Designing a nanobody against the bacterial ribonuclease P protein

The target is the protein component of bacterial ribonuclease P.

Target sequence: MKSIYRLKKNYQYNYVYKHSQSVADNYFVLLYTKSNVKQTKFGFSVSKKFGHAVQRNRIRRQMKAAVSGLIDEVKCGYNAIFIPRKSEPYDYATIVDSFRKLLARAEMLQ

Starting nanobody sequence: EVQLVESGGGLVQAGGSLRLSCVASGISSNLILAAWYRQPPGNERDWVATIGAGNTDYADSVKGRFTVSRDNAKNTLYLQMNSLEPEDTATYYCWDILLSIWGQGTLVTVSS

A model of the two together, with the target as the first chain:
């Protein structure tokens, strides 16, 4: 995923945690807030309690790939974080479908 | 160590009401970002409601019937369930979103 679309700094994550709206489904939580940034930026929050390191790294890779595939459909001007619910392997198509539906519910799709 | 304990489940007639509680305990416990999920018998866990910093949100199947709330002084998350239907029968779990910690669940059975 291109660096311009990524939340990188701890204070950016903390701001989203404290001020965001949320939508959720069986697989993910999406936290989002409007900001003055030109590009919408995405973070990914995976707790150590989610699973072992291999499982956490796998879901991070899958989430980054899913956002990269959807980025042209996303409105500008948001900071957002995806948070996975379960540690079991996700089917990639399920991740993309969930992300698209959550972004739609957040009114973040063009 | 953070623990979540759900309570308030039981047997109720269709059309009835229940209030579930989820008490968080531990050194760094809080429920700023929390959710309710439910697991019907023989099925996966379904999202019910989320309470965050800026909003509450509900699954379509429970909108208008269920209300999530939080008492920060007591570290307690609530789920008020009204107009219960047999399809609401499930084990209800609370989830701390950031810590990724689940309670052990409380069973709700709605009889027809």
């Amino acid at each position: 995923m291109k660096s311009i679309y990524r939340l990188k700094k701890n204070y950016q994550y903390n701001y989203v945690y404290k001020h965001s709206q949320s939508v959720a489904d069986n697989y993910f939580v999406l936290l989002y807030t409007k900001s003055n940034v030109k590009q919408t930026k995405f973070g990914f929050s995976v707790s150590k309690k989610f699973g072992h390191a291999v499982q956490r790294n796998r879901i991070r890779r899958q989430m980054k790939a899913a956002v990269s595939g959807l980025i042209d459909e996303v409105k500008c001007g948001y900071n957002a974080i995806f948070i996975p619910r379960k540690s079991e392997p996700y089917d990639y198509a399920t991740i993309v479908d969930s992300f698209r539906k959550l972004l739609a519910r957040a009114e973040m799709l063009q | 160590e953070v623990q979540l304990v759900e309570s308030g489940g039981g047997l109720v007639q269709a059309g009835g009401s229940l209030r579930l509680s989820c008490v968080a305990s531990g050194i760094s416990s809080n429920l700023i970002l929390a959710a309710w999920y439910r697991q019907p018998p023989g099925n996966e866990r379904d999202w019910v409601a989320t309470i965050g910093a800026g909003n509450t949100d509900y699954a379509d199947s429970v909108k208008g019937r269920f209300t999530v709330s939080r008492d920060n002084a007591k570290n307690t998350l609530y789920l008020q369930m009204n107009s219960l239907e047999p399809e609401d029968t499930a084990t209800y779990y609370c989830w701390d979103i950031l810590l990724s910690i689940w309670g052990q669940g409380t069973l709700v059975t709605v009889s027809s």

All structures and outcomes here are computed predictions about the interface, and none has been checked by experiment.

1. What does S100→N, in the binder's CDR3 loop, do to the starting design? Result: the variant is superior by the score. S100 only grazes the target's S47, K49 and R85, whereas N100 hydrogen-bonds to S47 and rests against K49. The longer amide side chain probably reaches a partner that serine cannot hold. This variant becomes the baseline, the best design so far, on which the next is built and against which it is judged.

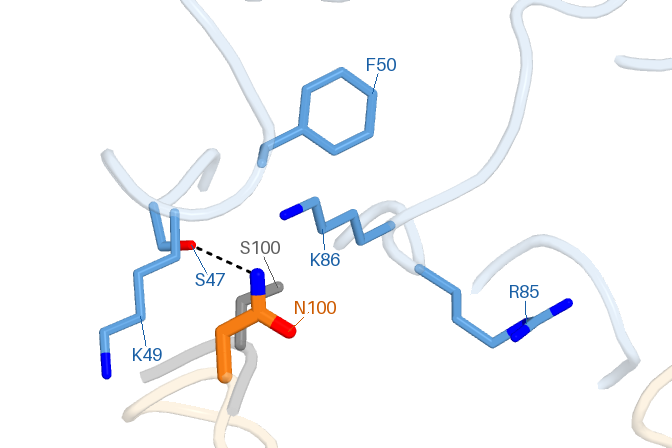
S100→N, with the old side chain in gray, the new one in orange, and target residues S47, K49, F50, R85 and K86 in blue. In every panel, a dashed line is a polar contact in that particular model; the text counts only contacts that most of the models share.

2. How does D57→L, in the binder's CDR2, fare? Result: it is expected to hurt badly, and the baseline stays. D57 forms a salt bridge with the target's R105. Leucine has a similar branched shape but no charge, and the variant cannot be placed reliably on the target. Loss of the charge pair is the likely cause.

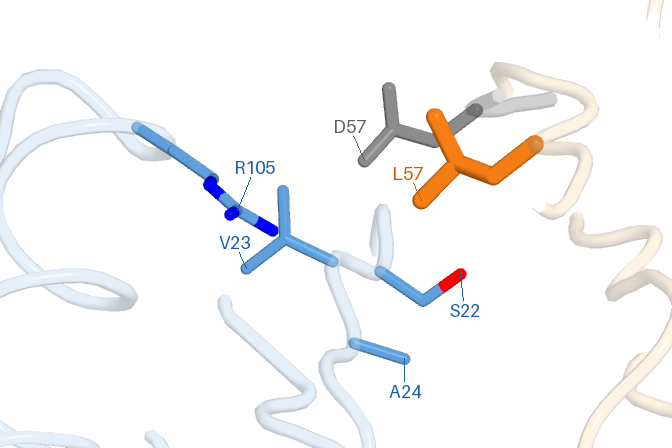
D57→L beside target residues S22, V23, A24 and R105.

3. What follows from L99→M in the binder's CDR3? Result: the score is essentially unchanged, so L99 stays. Leucine and methionine alike only brush the target's K49, which suggests that neither side chain contributes much to the interface.

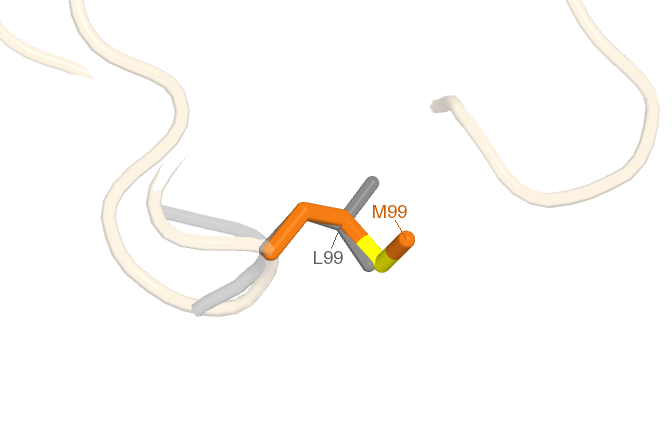
L99→M, with no target residue near enough to be drawn.

4. What if the binder's CDR2 takes N55→T and D57→E together? Result: the pair is far inferior by the score and is dropped. In the baseline, N55 lies against the target's Q21 and hydrogen-bonds to the backbone and side chain of S22, while D57 pairs with target R105. The variant has no dependable bound model. Glutamate keeps the negative charge, so charge alone does not secure this patch, but either substitution could be responsible.

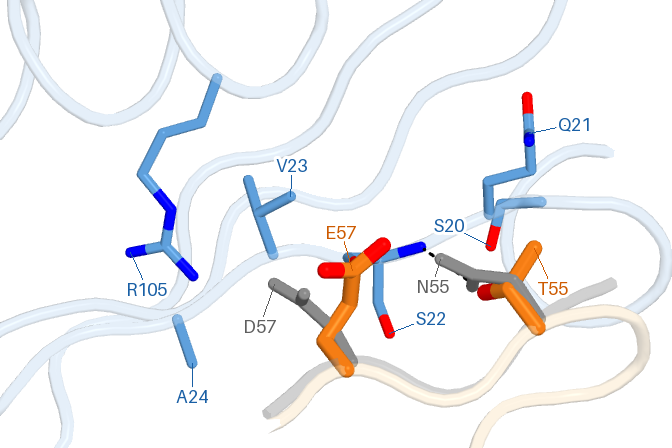
N55→T and D57→E near target residues S20, Q21, S22, V23, A24 and R105.

5. How do A53→P and D57→N, also in CDR2, perform as a pair? Result: they are expected to hurt greatly, and the baseline holds. The binder's A53 sits against the target's K18 and H19, and D57 supplies the salt bridge to R105. Asparagine keeps the shape of aspartate but removes its charge. No trustworthy pose emerges, and this variant alone cannot divide the blame.

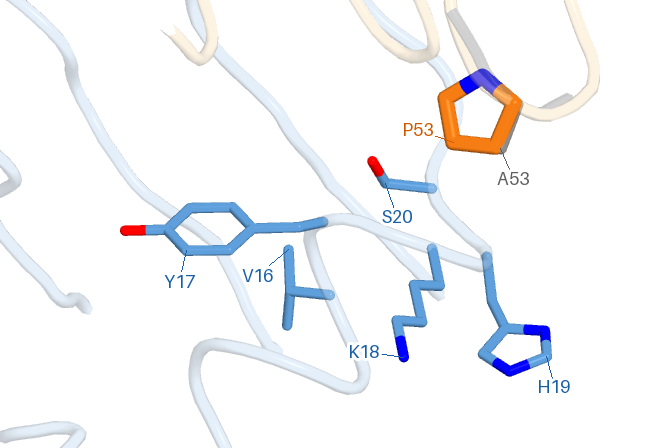
A53→P, with the variant laid onto the earlier design's pose, near target residues V16, Y17, K18, H19 and S20.

6. What does A53→P do on its own? Result: it is expected to help, and it joins the baseline. Proline touches the same target residues as alanine, K18 and H19, so the contacts do not explain the gain. Its ring may stiffen CDR2 in a useful shape. The outcome also points to D57→N as the likely problem in the previous variant.

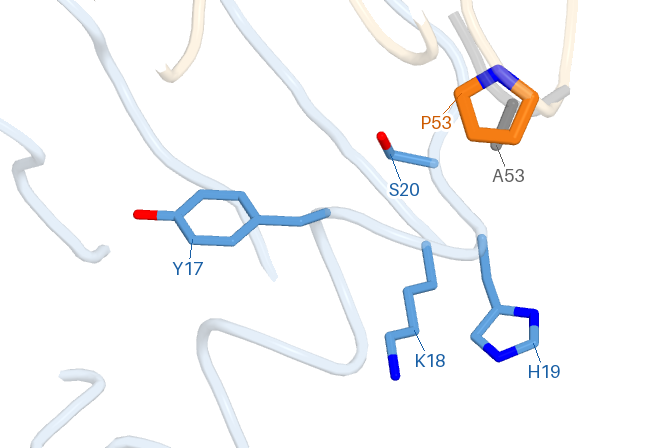
A53→P beside target residues Y17, K18, H19 and S20.

7. What comes of G54→W, one step along the binder's loop? Result: by the score, this variant is inferior, and it is set aside. G54 makes a backbone-to-backbone hydrogen bond with the target's S20. Tryptophan instead bonds to the backbone of target K18 and H19 and leans on H19. Meanwhile the binder's P53 loses its contacts with both, and its L33 loses target Y17. The large ring seems to win its place at the expense of other binder residues.

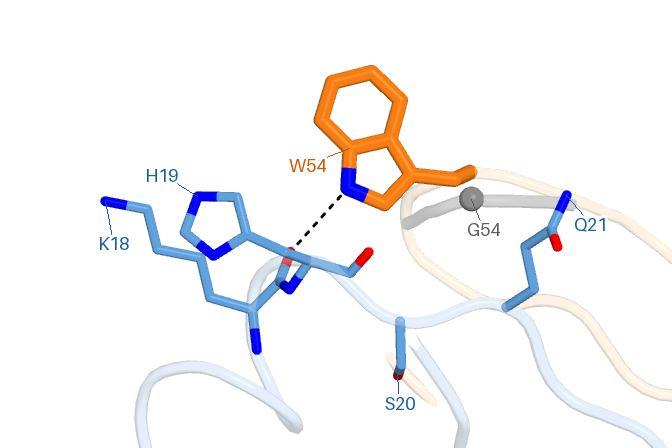
G54→W with target residues K18, H19, S20 and Q21.

8. How does the binder respond to G52→N in CDR2? Result: the substitution is expected to hurt severely, so G52 stays. Glycine has no lasting target contact here. Asparagine hydrogen-bonds to the target's S20 and S22 and touches Q21, but the binder's P53 loses target H19 and its N55 loses the bond to the S22 side chain. The newcomer may crowd the loop and compete for partners, so added hydrogen bonds need not mean a better design.

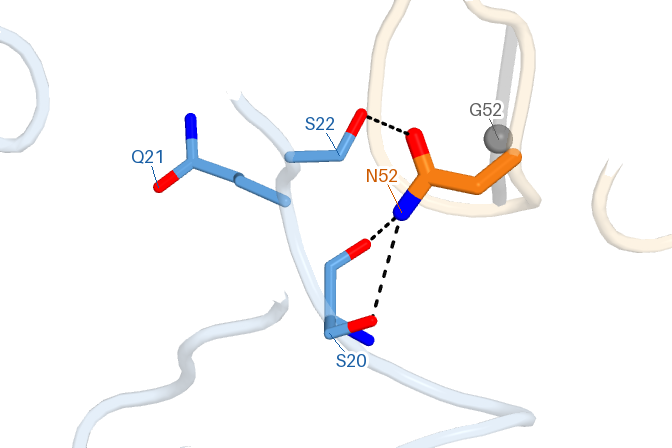
G52→N with target residues S20, Q21 and S22.

9. What is the effect of L98→G in the binder's CDR3? Result: the variant is far inferior by the score and is discarded. L98 rests against the target's Y17, and with glycine no reliable complex is predicted. Glycine both removes a hydrophobic contact and frees the backbone, and either could unsettle the loop.

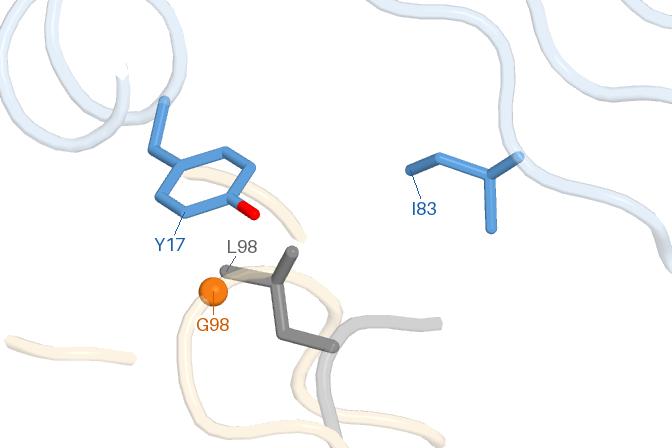
L98→G near target residues Y17 and I83.

10. What happens when L33→H in CDR1 is combined with G54→R in CDR2? Result: the combination is superior by the score, and both enter the baseline. H33 keeps leucine's packing against the target's Y17 and L31 and adds hydrogen bonds to the Y17 backbone and to S20. R54 gives up glycine's backbone bond to target S20 and lies along H19, S20 and Q21. Elsewhere, the binder's N55 loses its bond to the target's S22 side chain, and N100 loses its packing against target K49. The new contacts plausibly outweigh these losses, but neither substitution can be credited alone.

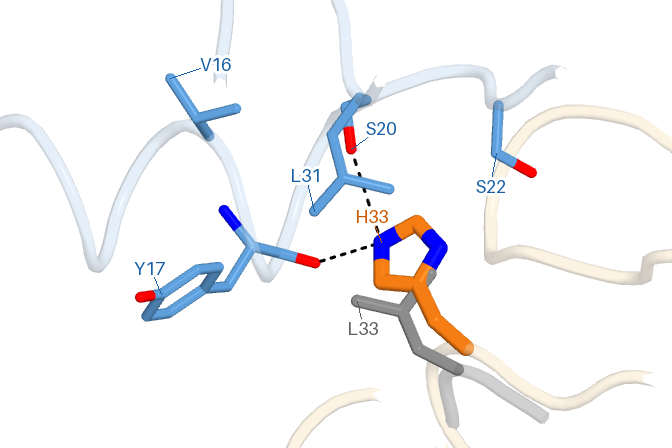
L33→H among target residues V16, Y17, S20, S22 and L31.

11. How does D57→F fare in this binder? Result: it is expected to hurt a great deal and is not kept. Phenylalanine settles against the target's S22 and V23 in place of the salt bridge to R105, and the binder's P53 comes away from target K18 and H19. Aromatic packing appears to be a poor substitute for the charge pair.

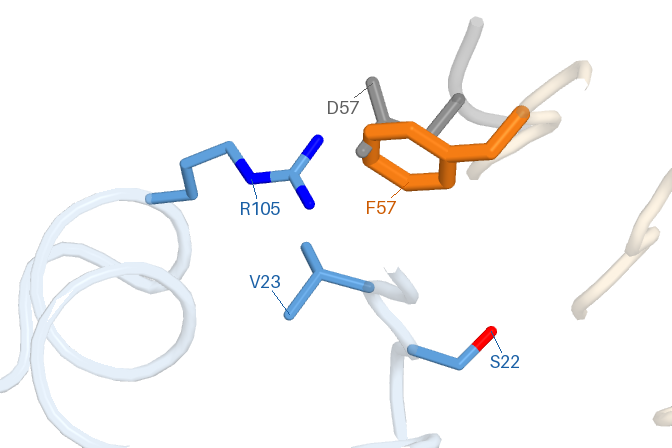
D57→F with target residues S22, V23 and R105.

12. What does N100→S, a return to the binder's starting residue, do now? Result: the variant is inferior by the score, so N100 stays. Asparagine hydrogen-bonds to the target's S47 and packs against it, while serine only skims S47 and K49. This mirrors the first variant and supports the idea that reaching S47 is worthwhile.

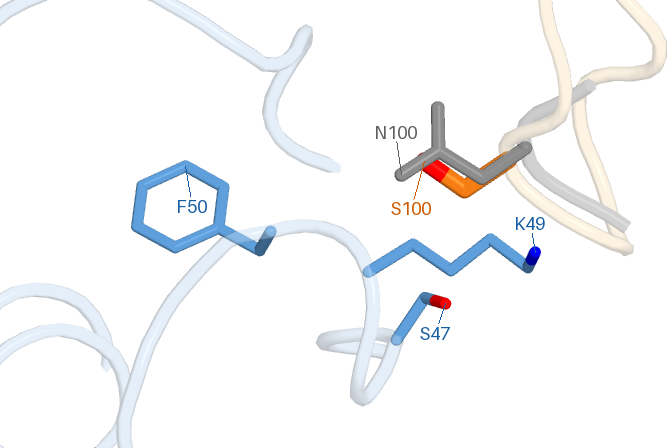
N100→S near target residues S47, K49 and F50.

13. What about L98→P in the binder's CDR3? Result: by the score it is much inferior, and leucine remains. Proline still touches the target's Y17, as leucine does, so the contacts do not account for the drop. Proline restricts the backbone and glycine loosens it, and their shared outcome suggests that loop shape matters here along with packing.

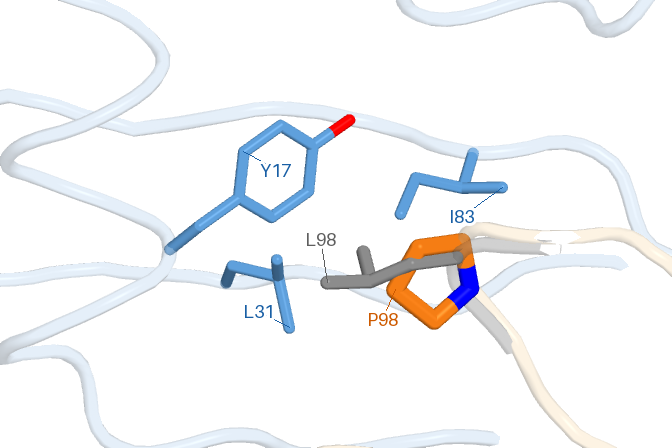
L98→P beside target residues Y17, L31 and I83.

14. Where does I32→R, in the binder's CDR1, leave the design? Result: it is about level with the baseline, which keeps I32. Isoleucine scarcely reaches the target's Y17, while arginine lies against K18. Any benefit from that contact may be offset by bringing two positive side chains together.

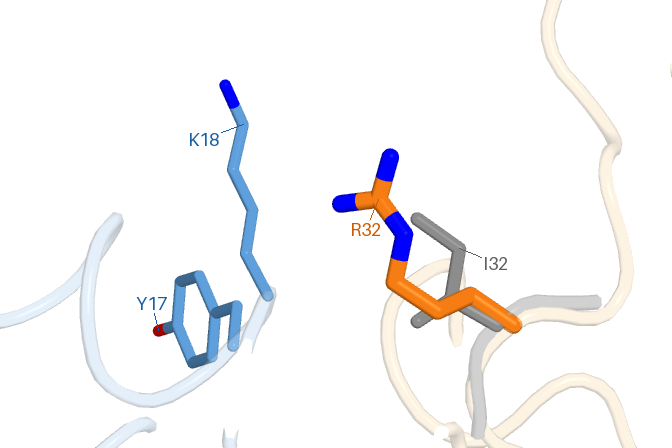
I32→R with target residues Y17 and K18.

15. What does W95→Y, an exchange of aromatic rings in CDR3, bring? Result: it is expected to hurt substantially, so W95 stays. Tryptophan spans the target's V29 and R85, whereas tyrosine retains only R85. The binder's H33 also loses its packing against target Y17, and its I97 loses target I83. The larger ring probably fills this space and helps position other parts of the interface.

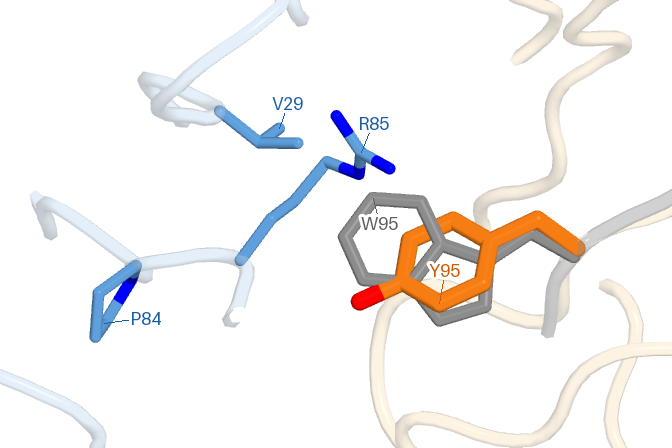
W95→Y near target residues V29, P84 and R85.

16. How does N55→W in the binder's CDR2 turn out? Result: the variant is far inferior by the score and is left behind. N55 touches the target's Q21 and hydrogen-bonds to the backbone of S22. With tryptophan, no convincing bound arrangement is found. A small polar residue likely suits this target strand better than a bulky ring.

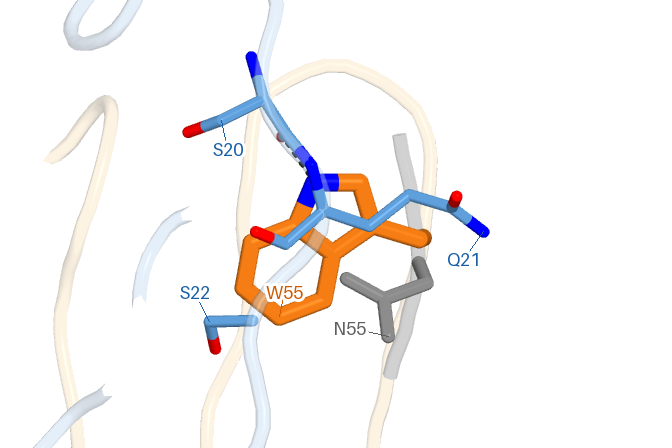
N55→W beside target residues S20, Q21 and S22.

17. What if the binder carries D57→Q? Result: the substitution is expected to hurt, and D57 stays. Glutamine rests against the target's V23 but makes no salt bridge to R105. The setback is milder than with leucine or phenylalanine, yet a neutral polar group apparently cannot replace the carboxylate.

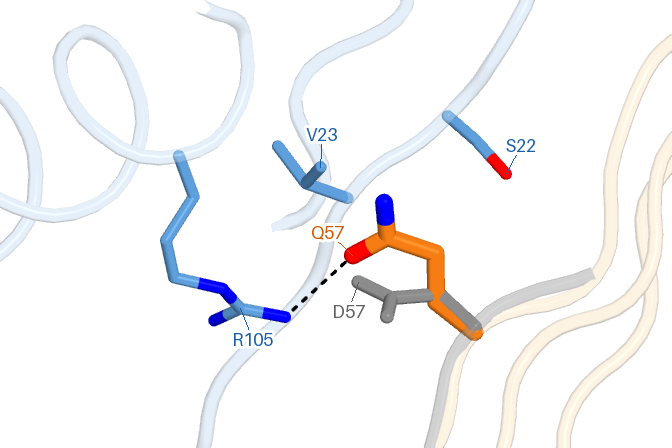
D57→Q with target residues S22, V23 and R105.

18. How does the binder do with both D57→N and N100→S? Result: the score marks it as far inferior, and neither is kept. N57 hydrogen-bonds to the backbone of the target's S22 instead of pairing with R105. S100 gives up the bond to target S47 and only grazes S47 and K49. Since N100→S alone causes a smaller drop, the lost salt bridge probably adds to the damage.

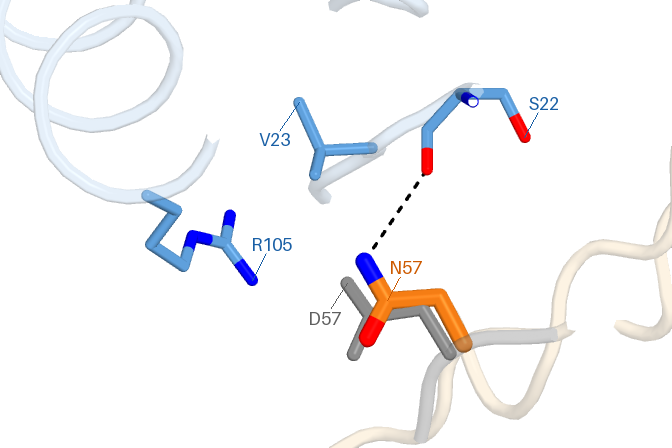
D57→N near target residues S22, V23 and R105.

19. What results from H33→L together with N100→D? Result: the variant roughly ties with the baseline, which stands. The binder's L33 keeps the packing against target Y17 and L31 but lacks histidine's hydrogen bonds. D100 holds target S47 as asparagine does and also touches K49, whose positive charge may suit it. The binder's R54 gains a backbone bond to target S20, and its N55 regains the bond to the S22 side chain. Gains and losses may cancel, or both substitutions may be nearly neutral.

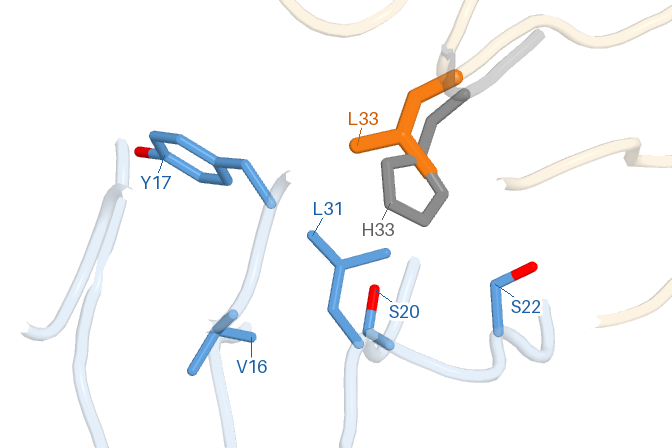
H33→L among target residues V16, Y17, S20, S22 and L31.

The best design overall is variant 10, which carries L33→H, A53→P, G54→R and S100→N. It is far superior to the starting nanobody by the score, and its interface is predicted with confidence.

Final sequence: EVQLVESGGGLVQAGGSLRLSCVASGISSNLIHAAWYRQPPGNERDWVATIGPRNTDYADSVKGRFTVSRDNAKNTLYLQMNSLEPEDTATYYCWDILLNIWGQGTLVTVSS

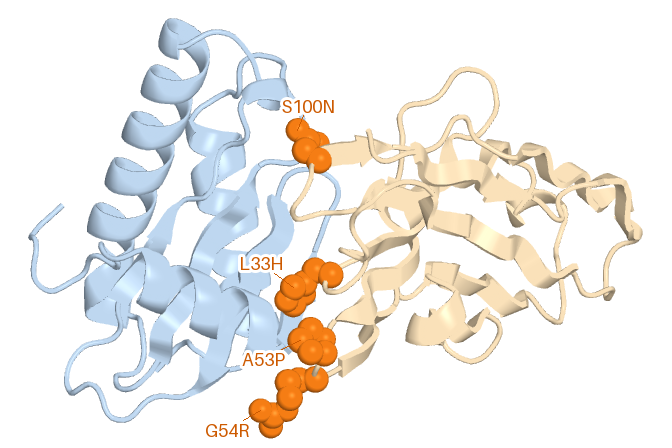
The final complex, with the target in pale blue, the binder in pale orange, and the side chains that differ from the start as orange spheres.

In the binder's CDR2, the predictions favor aspartate at 57, opposite the target's R105. Every variant that replaces it falls behind, although glutamate and asparagine appear only alongside other substitutions. They also favor glycine at 52, proline at 53 against target K18 and H19, and asparagine at 55 beside target Q21 and S22. The binder's R54 is favored together with H33 in CDR1, with their separate contributions unresolved. Both histidine and leucine at 33 can cover the target's Y17 and L31.

In CDR3, the predictions favor substantial hydrophobic side chains: W95 against target V29 and R85, and L98 against target Y17. At binder position 100 they favor a polar side chain long enough to hydrogen-bond to target S47. The binder's I97 extends the hydrophobic patch over target V29 and I83, and its framework residues Y37, E44, D46, W47 and W102 meet the target around A24 to N26, R85, K86 and R105. These binder residues are never varied, so their importance rests on the modelled contacts alone. Binder positions 32 and 99 each tolerate the one substitution tried.

The predictions argue against removing the binder's charge at 57, shrinking the ring at 95, putting glycine or proline at 98, and introducing tryptophan at 54 or 55 or asparagine at 52. Against this target, they favor weighing each new contact against the existing ones it displaces.